Q: The target is a plasmid stabilization protein from the Chryseobacterium group.

Target sequence: MAFKIIISDEAKADLEHSYLYYKTKVNKKIADNFFKDFKSSLNTISKNPYFKIWFEDFHGKLMKKYPFLIFYTIDKNAGIIVVSRVFHTSKNPEKYP

Starting nanobody, numbered sequentially: DVQLVESGGGLVHPGGSLRLSCAASGRVLGIYIMGWFRQAPGKDREFVAAILLNIGFTYYADSVQGRFTISRDNDKNSVYLQMNSLKPEDTAVYYCAAQIARREDGEYEDFEYWGRGTQVTVSS

Modelled complex:
Amino acid sequence: MAFKIIISDEAKADLEHSYLYYKTKVNKKIADNFFKDFKSSLNTISKNPYFKIWFEDFHGKLMKKYPFLIFYTIDKNAGIIVVSRVFHTSKNPEKYP
Amino acid sequence: DVQLVESGGGLVHPGGSLRLSCAASGRVLGIYIMGWFRQAPGKDREFVAAILLNIGFTYYADSVQGRFTISRDNDKNSVYLQMNSLKPEDTAVYYCAAQIARREDGEYEDFEYWGRGTQVTVSS
């Protein structure tokens, strides 16, 4: 059963910031591939959102091609996943590769 | 290729306090969460606390909420667990853990590292 995905305003801002970073610091192709990786990861999450890193209450999915974590919450009863943040895994994100 | 070293364990009376430290060394680039688990004799290892290193969000097991505080020092690649109002039920070996995003063969994968543990004993 696939969940409906809602992207929060905070997550939209995270995505825009990271997209513009790649577009301006590298090129449009790399930025477009960032969005492609994100959308592929959302498809995986919608099909099985219970990926476990350490414990049940942490809902994060690592993207495959870019070092970002998709942070989300699950409303089982509504069948809805809310993507709350999308952030770089580095503790110093200004030093992106 | 990452080492996690815990310290600060010991023996303390009920109601007392201890501060655990965990320092990460080696190939530490890409660590994004660090935290603590514990294992009492005859029991399964259980989650205690975690912190997202990049944004500082914290998570706690219900049994320690309000008594334990996790914090970080990103410059030292370290996390700390302040344990207050200790109870005999908190007696366990406490393990530091880290989750690392590292690129392998063109894709980022999750890797998990654990320390050797430090003993905490709360006894009258």

A: All structures and binding outcomes here are computed predictions, not measurements.

Q: How do the nanobody mutations Leu29 to Asp, Asn54 to Arg and Gln99 to Lys affect the bound state?

A: They are predicted to stabilise it, making this the current lead. In CDR2, Asn54 hydrogen-bonded to the target's backbone at His88 and Ser90. The longer Arg54 keeps the Ser90 bond and reaches the backbone of target Tyr96 and Pro97, which may explain the gain. Asp29 only brushes the target, while Lys99 rests against target Trp54 without glutamine's hydrogen bond.

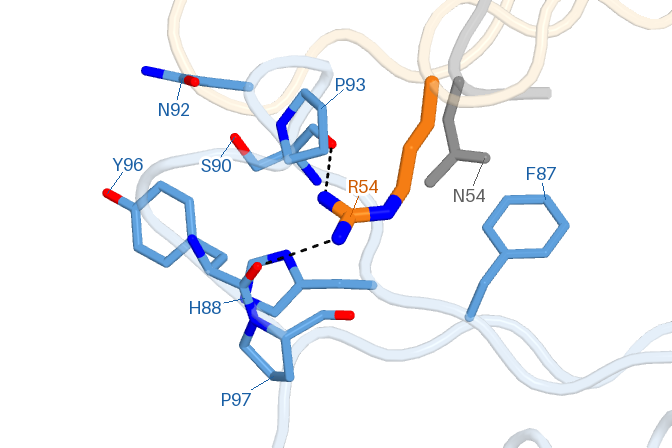
Asn54 to Arg near target Phe87, His88, Ser90, Tyr96 and Pro97, with the old side chain gray, the new orange and the target blue. These views use one predicted model apiece and draw its polar contacts as dashes; only those that persist from model to model count as bonds in the text.

Q: Do Leu53 to Glu, Ala97 to Phe and Lys99 to Met strengthen or weaken binding?

A: They are predicted to weaken it greatly. Glu53 gains a salt bridge to target Lys91, but Phe97 meets target Phe55 where alanine touched Trp54. Met99 still touches that tryptophan, while the nanobody's Phe37, Phe47 and Ala50 lose it, suggesting a crowded pocket.

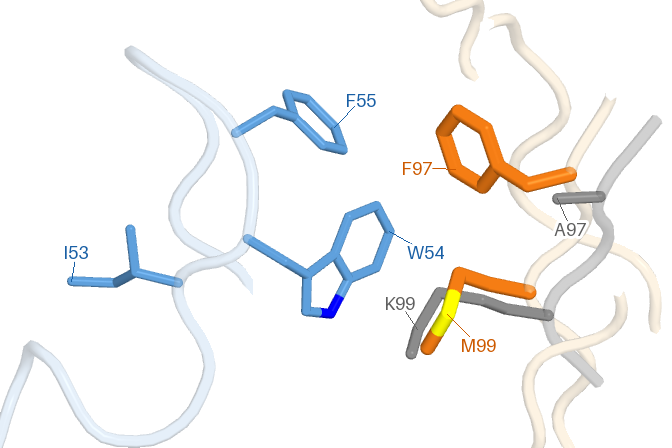
Lys99 to Met and Ala97 to Phe near target Trp54 and Phe55.

Q: Would Ile31 to Pro, Leu53 to Phe and Tyr108 to Asp improve the current lead?

A: No, a large setback is predicted, with no reliable binding geometry. In the lead, Tyr108 of CDR3 lies against target Leu62 and the Lys64 to Pro67 loop. A small, charged aspartate probably cannot cover that surface.

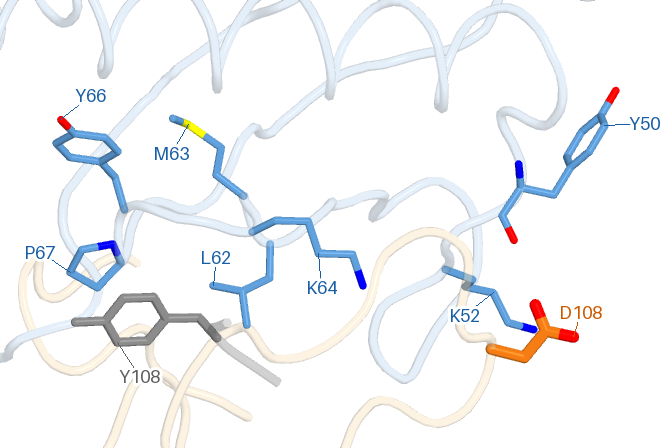
Tyr108 to Asp, overlaid on the lead's pose, near target Leu62, Lys64, Tyr66 and Pro67.

Q: Is binding gained or reduced with Leu53 to Val, Phe57 to Ser and Tyr108 to Phe?

A: Predicted binding is reduced. Phe108 keeps most of tyrosine's contacts, including the backbone hydrogen bond with target Lys64. The smaller Val53 and Ser57 lose touch with target Lys91 and Arg85, respectively, so the cost may be shared.

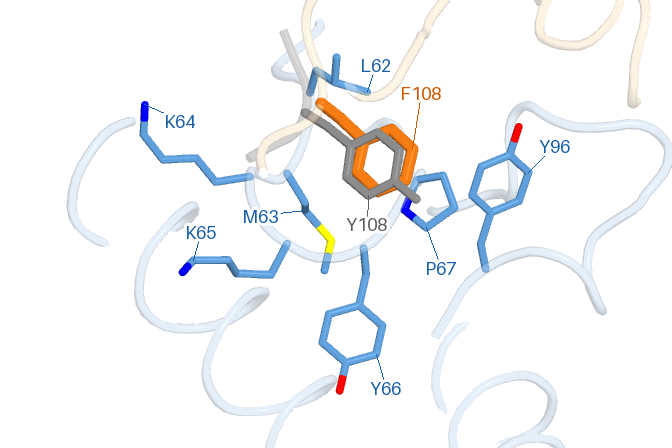
Tyr108 to Phe near target Leu62 and Lys64 to Pro67.

Q: What do Ile33 to Thr, Gly35 to Thr and Glu107 to Leu do to the bound state?

A: It is predicted to be strongly destabilised, leaving the pose uncertain. The CDR1 mutations put polar groups beside target Trp54, and leucine cannot form Glu107's salt bridge to target Lys65. Either could hurt.

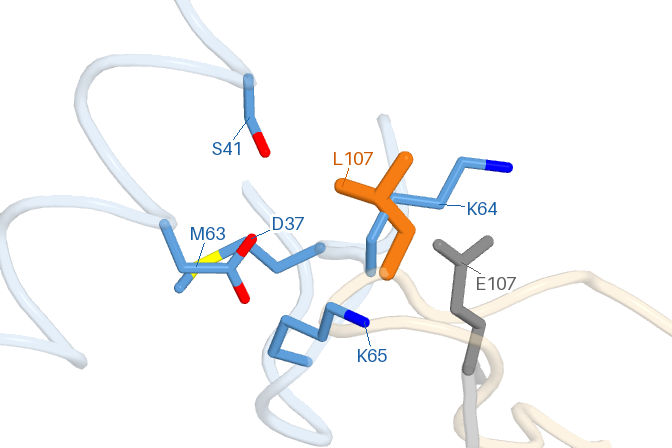
Glu107 to Leu, overlaid on the lead's pose, near target Lys64 and Lys65.

Q: Is binding stronger or weaker with Ile33 to Trp, Leu53 to Phe and Glu107 to Asp?

A: It is predicted to be much weaker. Asp107 keeps the salt bridge but loses glutamate's packing against target Lys64 and Lys65, and Phe53 loses target Lys91. Trp33 touches target Trp54, yet the nanobody's Phe37, Phe47 and Ala50 no longer do, again suggesting crowding.

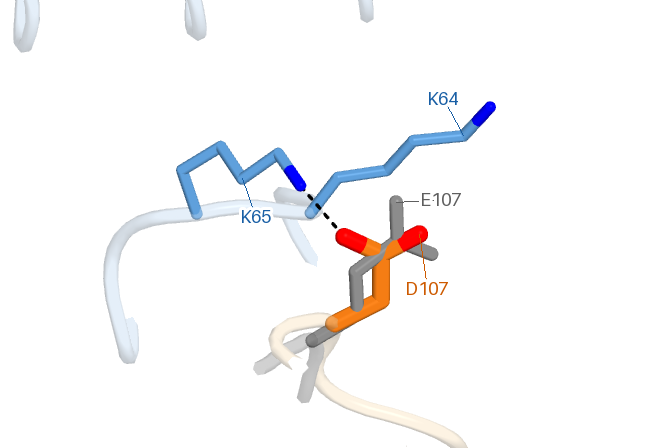
Glu107 to Asp near target Lys64 and Lys65.

Q: Would a design with Asp29 to Thr, Ala101 to Tyr and Tyr108 to Trp make a better lead?

A: No, it is predicted to be far worse. Tyr101 adds contact with target Pro67 and a hydrogen bond to the Met63 backbone. However, Trp108 loses target Leu62, Tyr66 and the Lys64 backbone bond, and Glu107's packing loosens. The larger rings may unseat CDR3.

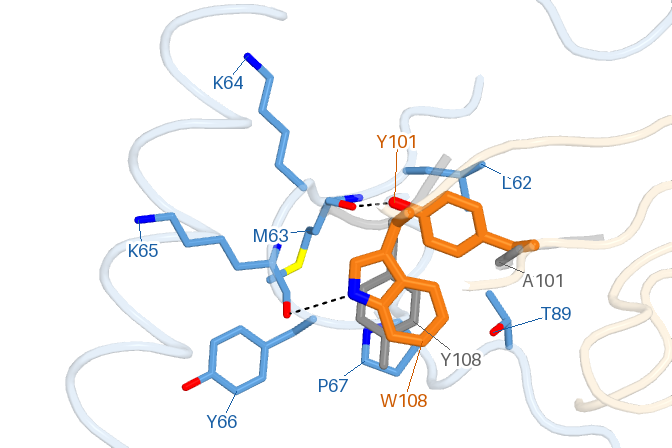
Tyr108 to Trp and Ala101 to Tyr near target Leu62 to Pro67 and Thr89.

Q: Do Arg54 to Ser and Glu112 to Arg gain or reduce binding?

A: Predicted binding falls sharply, and no dependable pose emerges. Serine is probably too short for Arg54's backbone contacts, and arginine cannot accept the hydrogen bond that Glu112 receives from target Trp54.

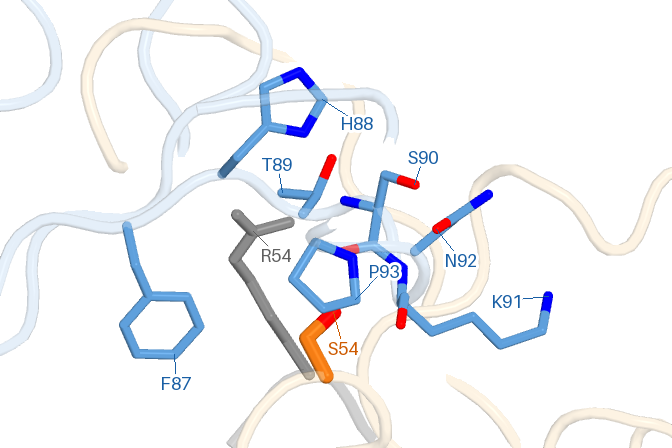
Arg54 to Ser, overlaid on the lead's pose, near target Phe87 to Pro93.

Q: How does the bound state respond to Ile33 to Asp and Ala101 to Ser?

A: It is predicted to be much less stable, without a trustworthy pose. Ile33 touched target Trp54, and Ala101 touched target Leu62 and Thr89. Polar replacements, especially a charged one, probably suit these largely greasy surfaces poorly.

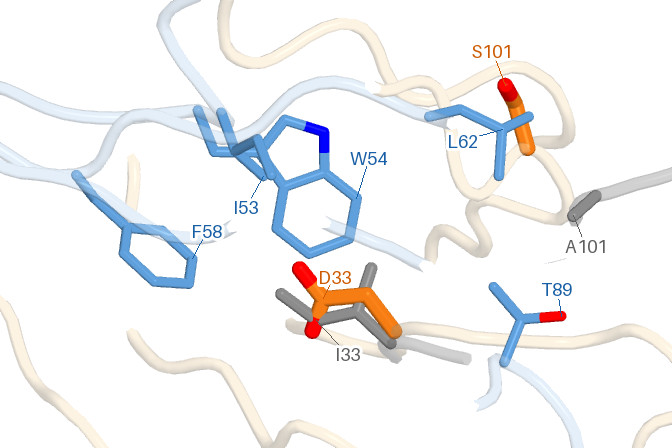
Ile33 to Asp and Ala101 to Ser, overlaid on the lead's pose, near target Trp54, Leu62 and Thr89.

Q: Do Tyr32 to Asn, Tyr108 to Lys and Glu112 to Gln strengthen or weaken binding?

A: The prediction is much weaker binding and an uncertain placement. The design gives up Tyr32's ring against target Leu69 and Thr89, and Tyr108's against the lysine-bearing loop, which might also repel Lys108.

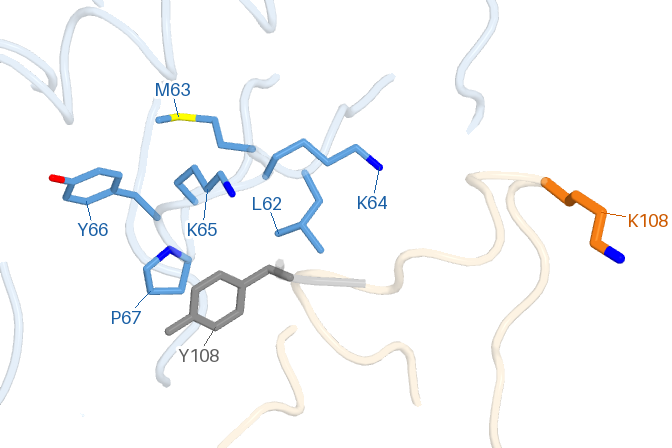
Tyr108 to Lys, overlaid on the lead's pose, near target Leu62 to Pro67.

Q: Would Arg103 to Pro, Gly106 to His and Tyr108 to Phe improve on the current lead?

A: No, a major setback is predicted, with no credible pose. Arg103 and Gly106 only grazed the target, so their contacts explain little. Adding proline and removing glycine may reshape CDR3.

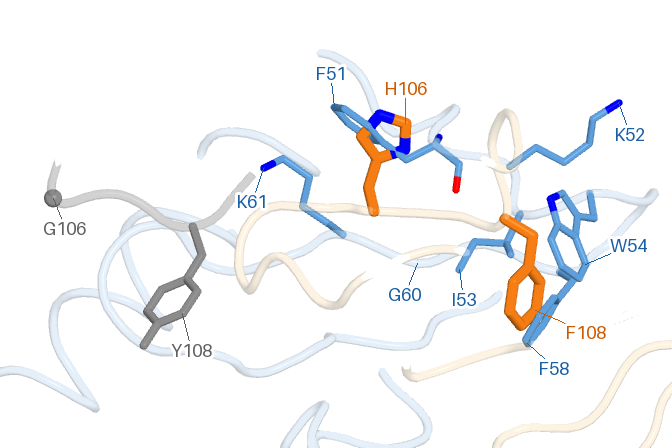
Tyr108 to Phe and Gly106 to His, overlaid on the lead's pose, near target Phe51 to Trp54 and Phe58.

Q: Is binding gained or reduced with Lys99 to Thr and Tyr108 to Phe?

A: It is greatly reduced in the prediction, and the pose is unreliable. Phe108 kept a pose in an earlier design, so suspicion falls on short, branched Thr99, which may fit target Trp54 poorly. Neither mutation is isolated, though.

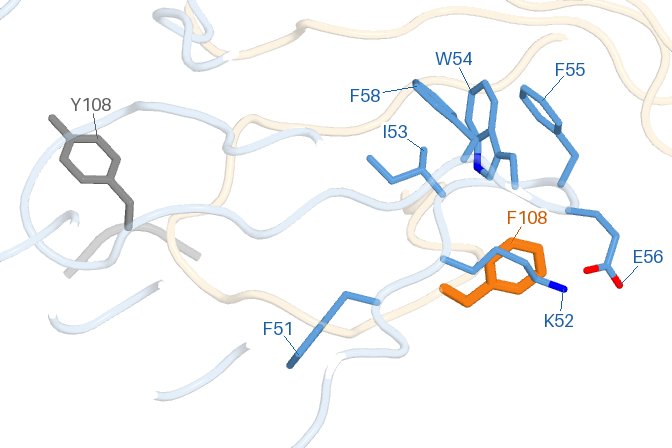
Tyr108 to Phe, overlaid on the lead's pose, near target Phe51 to Glu56 and Phe58.

Q: What is the impact of Ile33 to Lys, Leu53 to Tyr and Arg54 to Trp on the bound state?

A: Strong destabilisation is predicted, with no clear pose. Lys33 would bring a charge into the pocket for target Trp54, while tryptophan probably cannot reproduce Arg54's hydrogen bonds to the target's backbone.

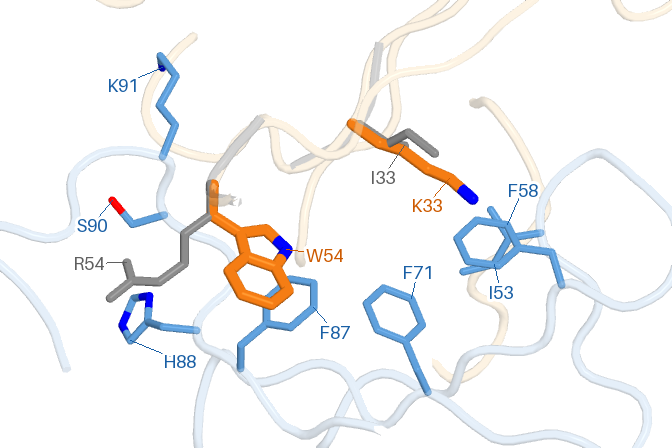
Arg54 to Trp and Ile33 to Lys, overlaid on the lead's pose, near target Ile53, Phe87, His88 and Ser90.

Q: Is binding strengthened or weakened by Leu52 to Met, Leu53 to Gly and Tyr59 to Phe?

A: Neither; predicted binding stays about the same, and the lead stands. Met52 keeps leucine's contacts with target Phe71 and Phe87, while Phe59 holds target Phe58 and trades Phe55 for Phe71. Gly53 loses target Lys91, suggesting that contact is dispensable.

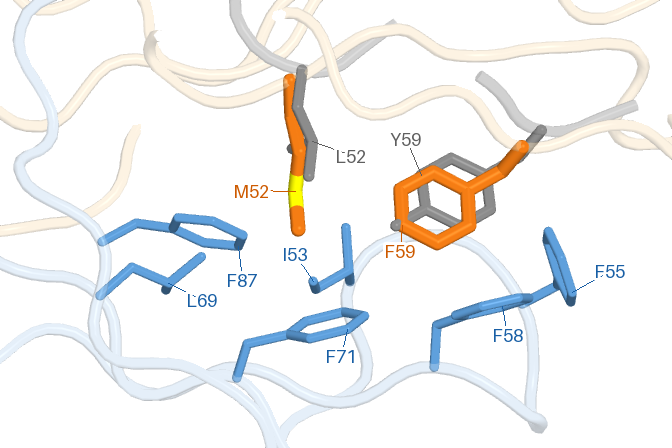
Leu52 to Met and Tyr59 to Phe near target Phe55, Phe58, Phe71 and Phe87.

Q: Would Ile33 to Lys with Tyr59 to Phe make a better lead?

A: No, it is predicted to be far worse, with an uncertain pose. Phe59 was tolerated in the previous design, so the likelier cause is lysine replacing Ile33's hydrophobic contact with target Trp54.

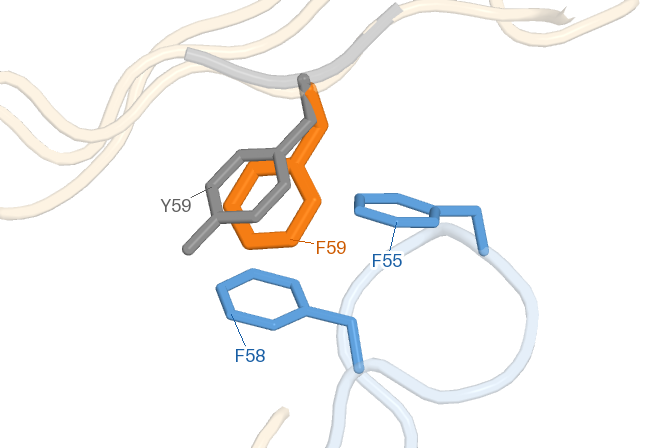
Tyr59 to Phe, overlaid on the lead's pose, near target Phe55 and Phe58.

Q: Is binding gained or reduced with Glu104 to Ile and Asp110 to Pro?

A: A gain is predicted, and this becomes the current lead. Asp110 hardly reached target Leu62, whereas Pro110 packs against it, as Tyr32 now does. Proline's nonpolar ring plausibly suits leucine and may stiffen CDR3. Position 104 has no lasting contact before or after, though it could contribute indirectly.

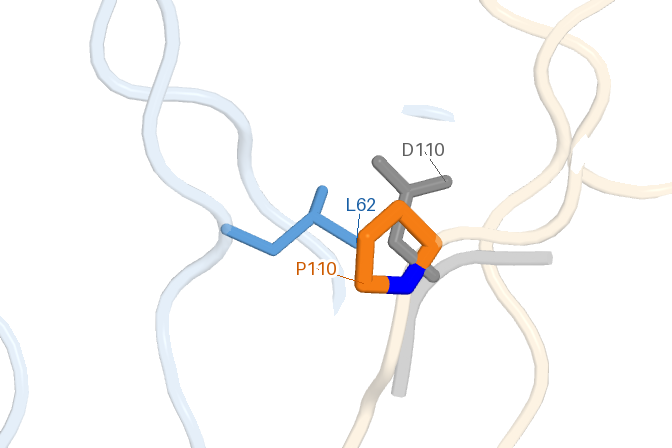
Asp110 to Pro near target Leu62.

Q: How do Ile55 to Asp and Glu107 to Trp affect the bound state?

A: They are predicted to destabilise it severely, leaving no convincing pose. Aspartate probably suits target Phe87 less than Ile55 did, despite Arg85 nearby, and tryptophan cannot keep the salt bridge to target Lys65.

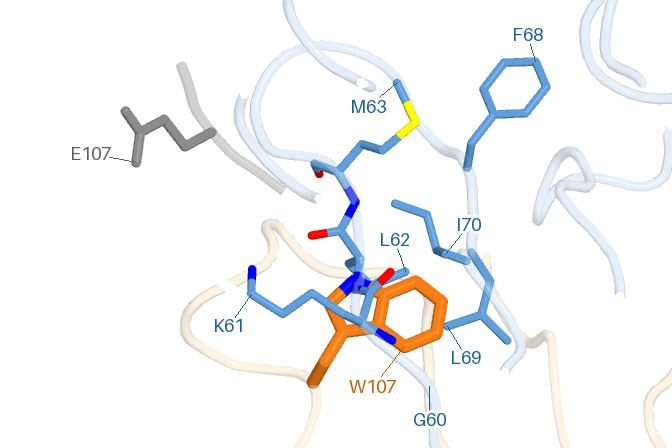
Glu107 to Trp, overlaid on the lead's pose, near target Gly60 to Met63 and Phe68 to Ile70.

Q: Which design is best overall?

A: The one carrying Leu29 to Asp, Asn54 to Arg, Gln99 to Lys, Glu104 to Ile and Asp110 to Pro. Its predicted binding is far better than the start's, with a confidently modelled interface.

Final sequence: DVQLVESGGGLVHPGGSLRLSCAASGRVDGIYIMGWFRQAPGKDREFVAAILLRIGFTYYADSVQGRFTISRDNDKNSVYLQMNSLKPEDTAVYYCAAKIARRIDGEYEPFEYWGRGTQVTVSS

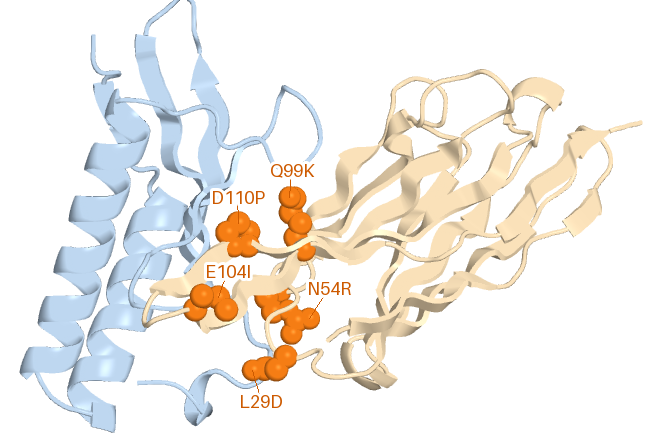
The final complex, with the target pale blue, the nanobody pale orange and side chains changed from the start as orange spheres.

Q: What does this target want from a binder?

A: The predictions favor a snug pocket for target Trp54, lined by the nanobody's Ile33, Phe37, Phe47, Ala50, Ala97 and the long chain of Lys99, with Glu112 accepting a hydrogen bond. They favor hydrophobic or aromatic side chains at nanobody positions 52, 55, 57 and 59 against the target's phenylalanines, and Tyr32, a small Ala101 and Pro110 around target Leu62.

At the edges, they favor Tyr108 along the target's Lys64 to Pro67 loop, Glu107 paired with target Lys65, and Arg54 and Asp29 near target Ser90.

They disfavor extra bulk at nanobody positions 33, 97 and 101, polar side chains at 33, and losing Tyr108's ring or Glu107's charge. Because the mutations came in groups, these individual preferences remain inferences.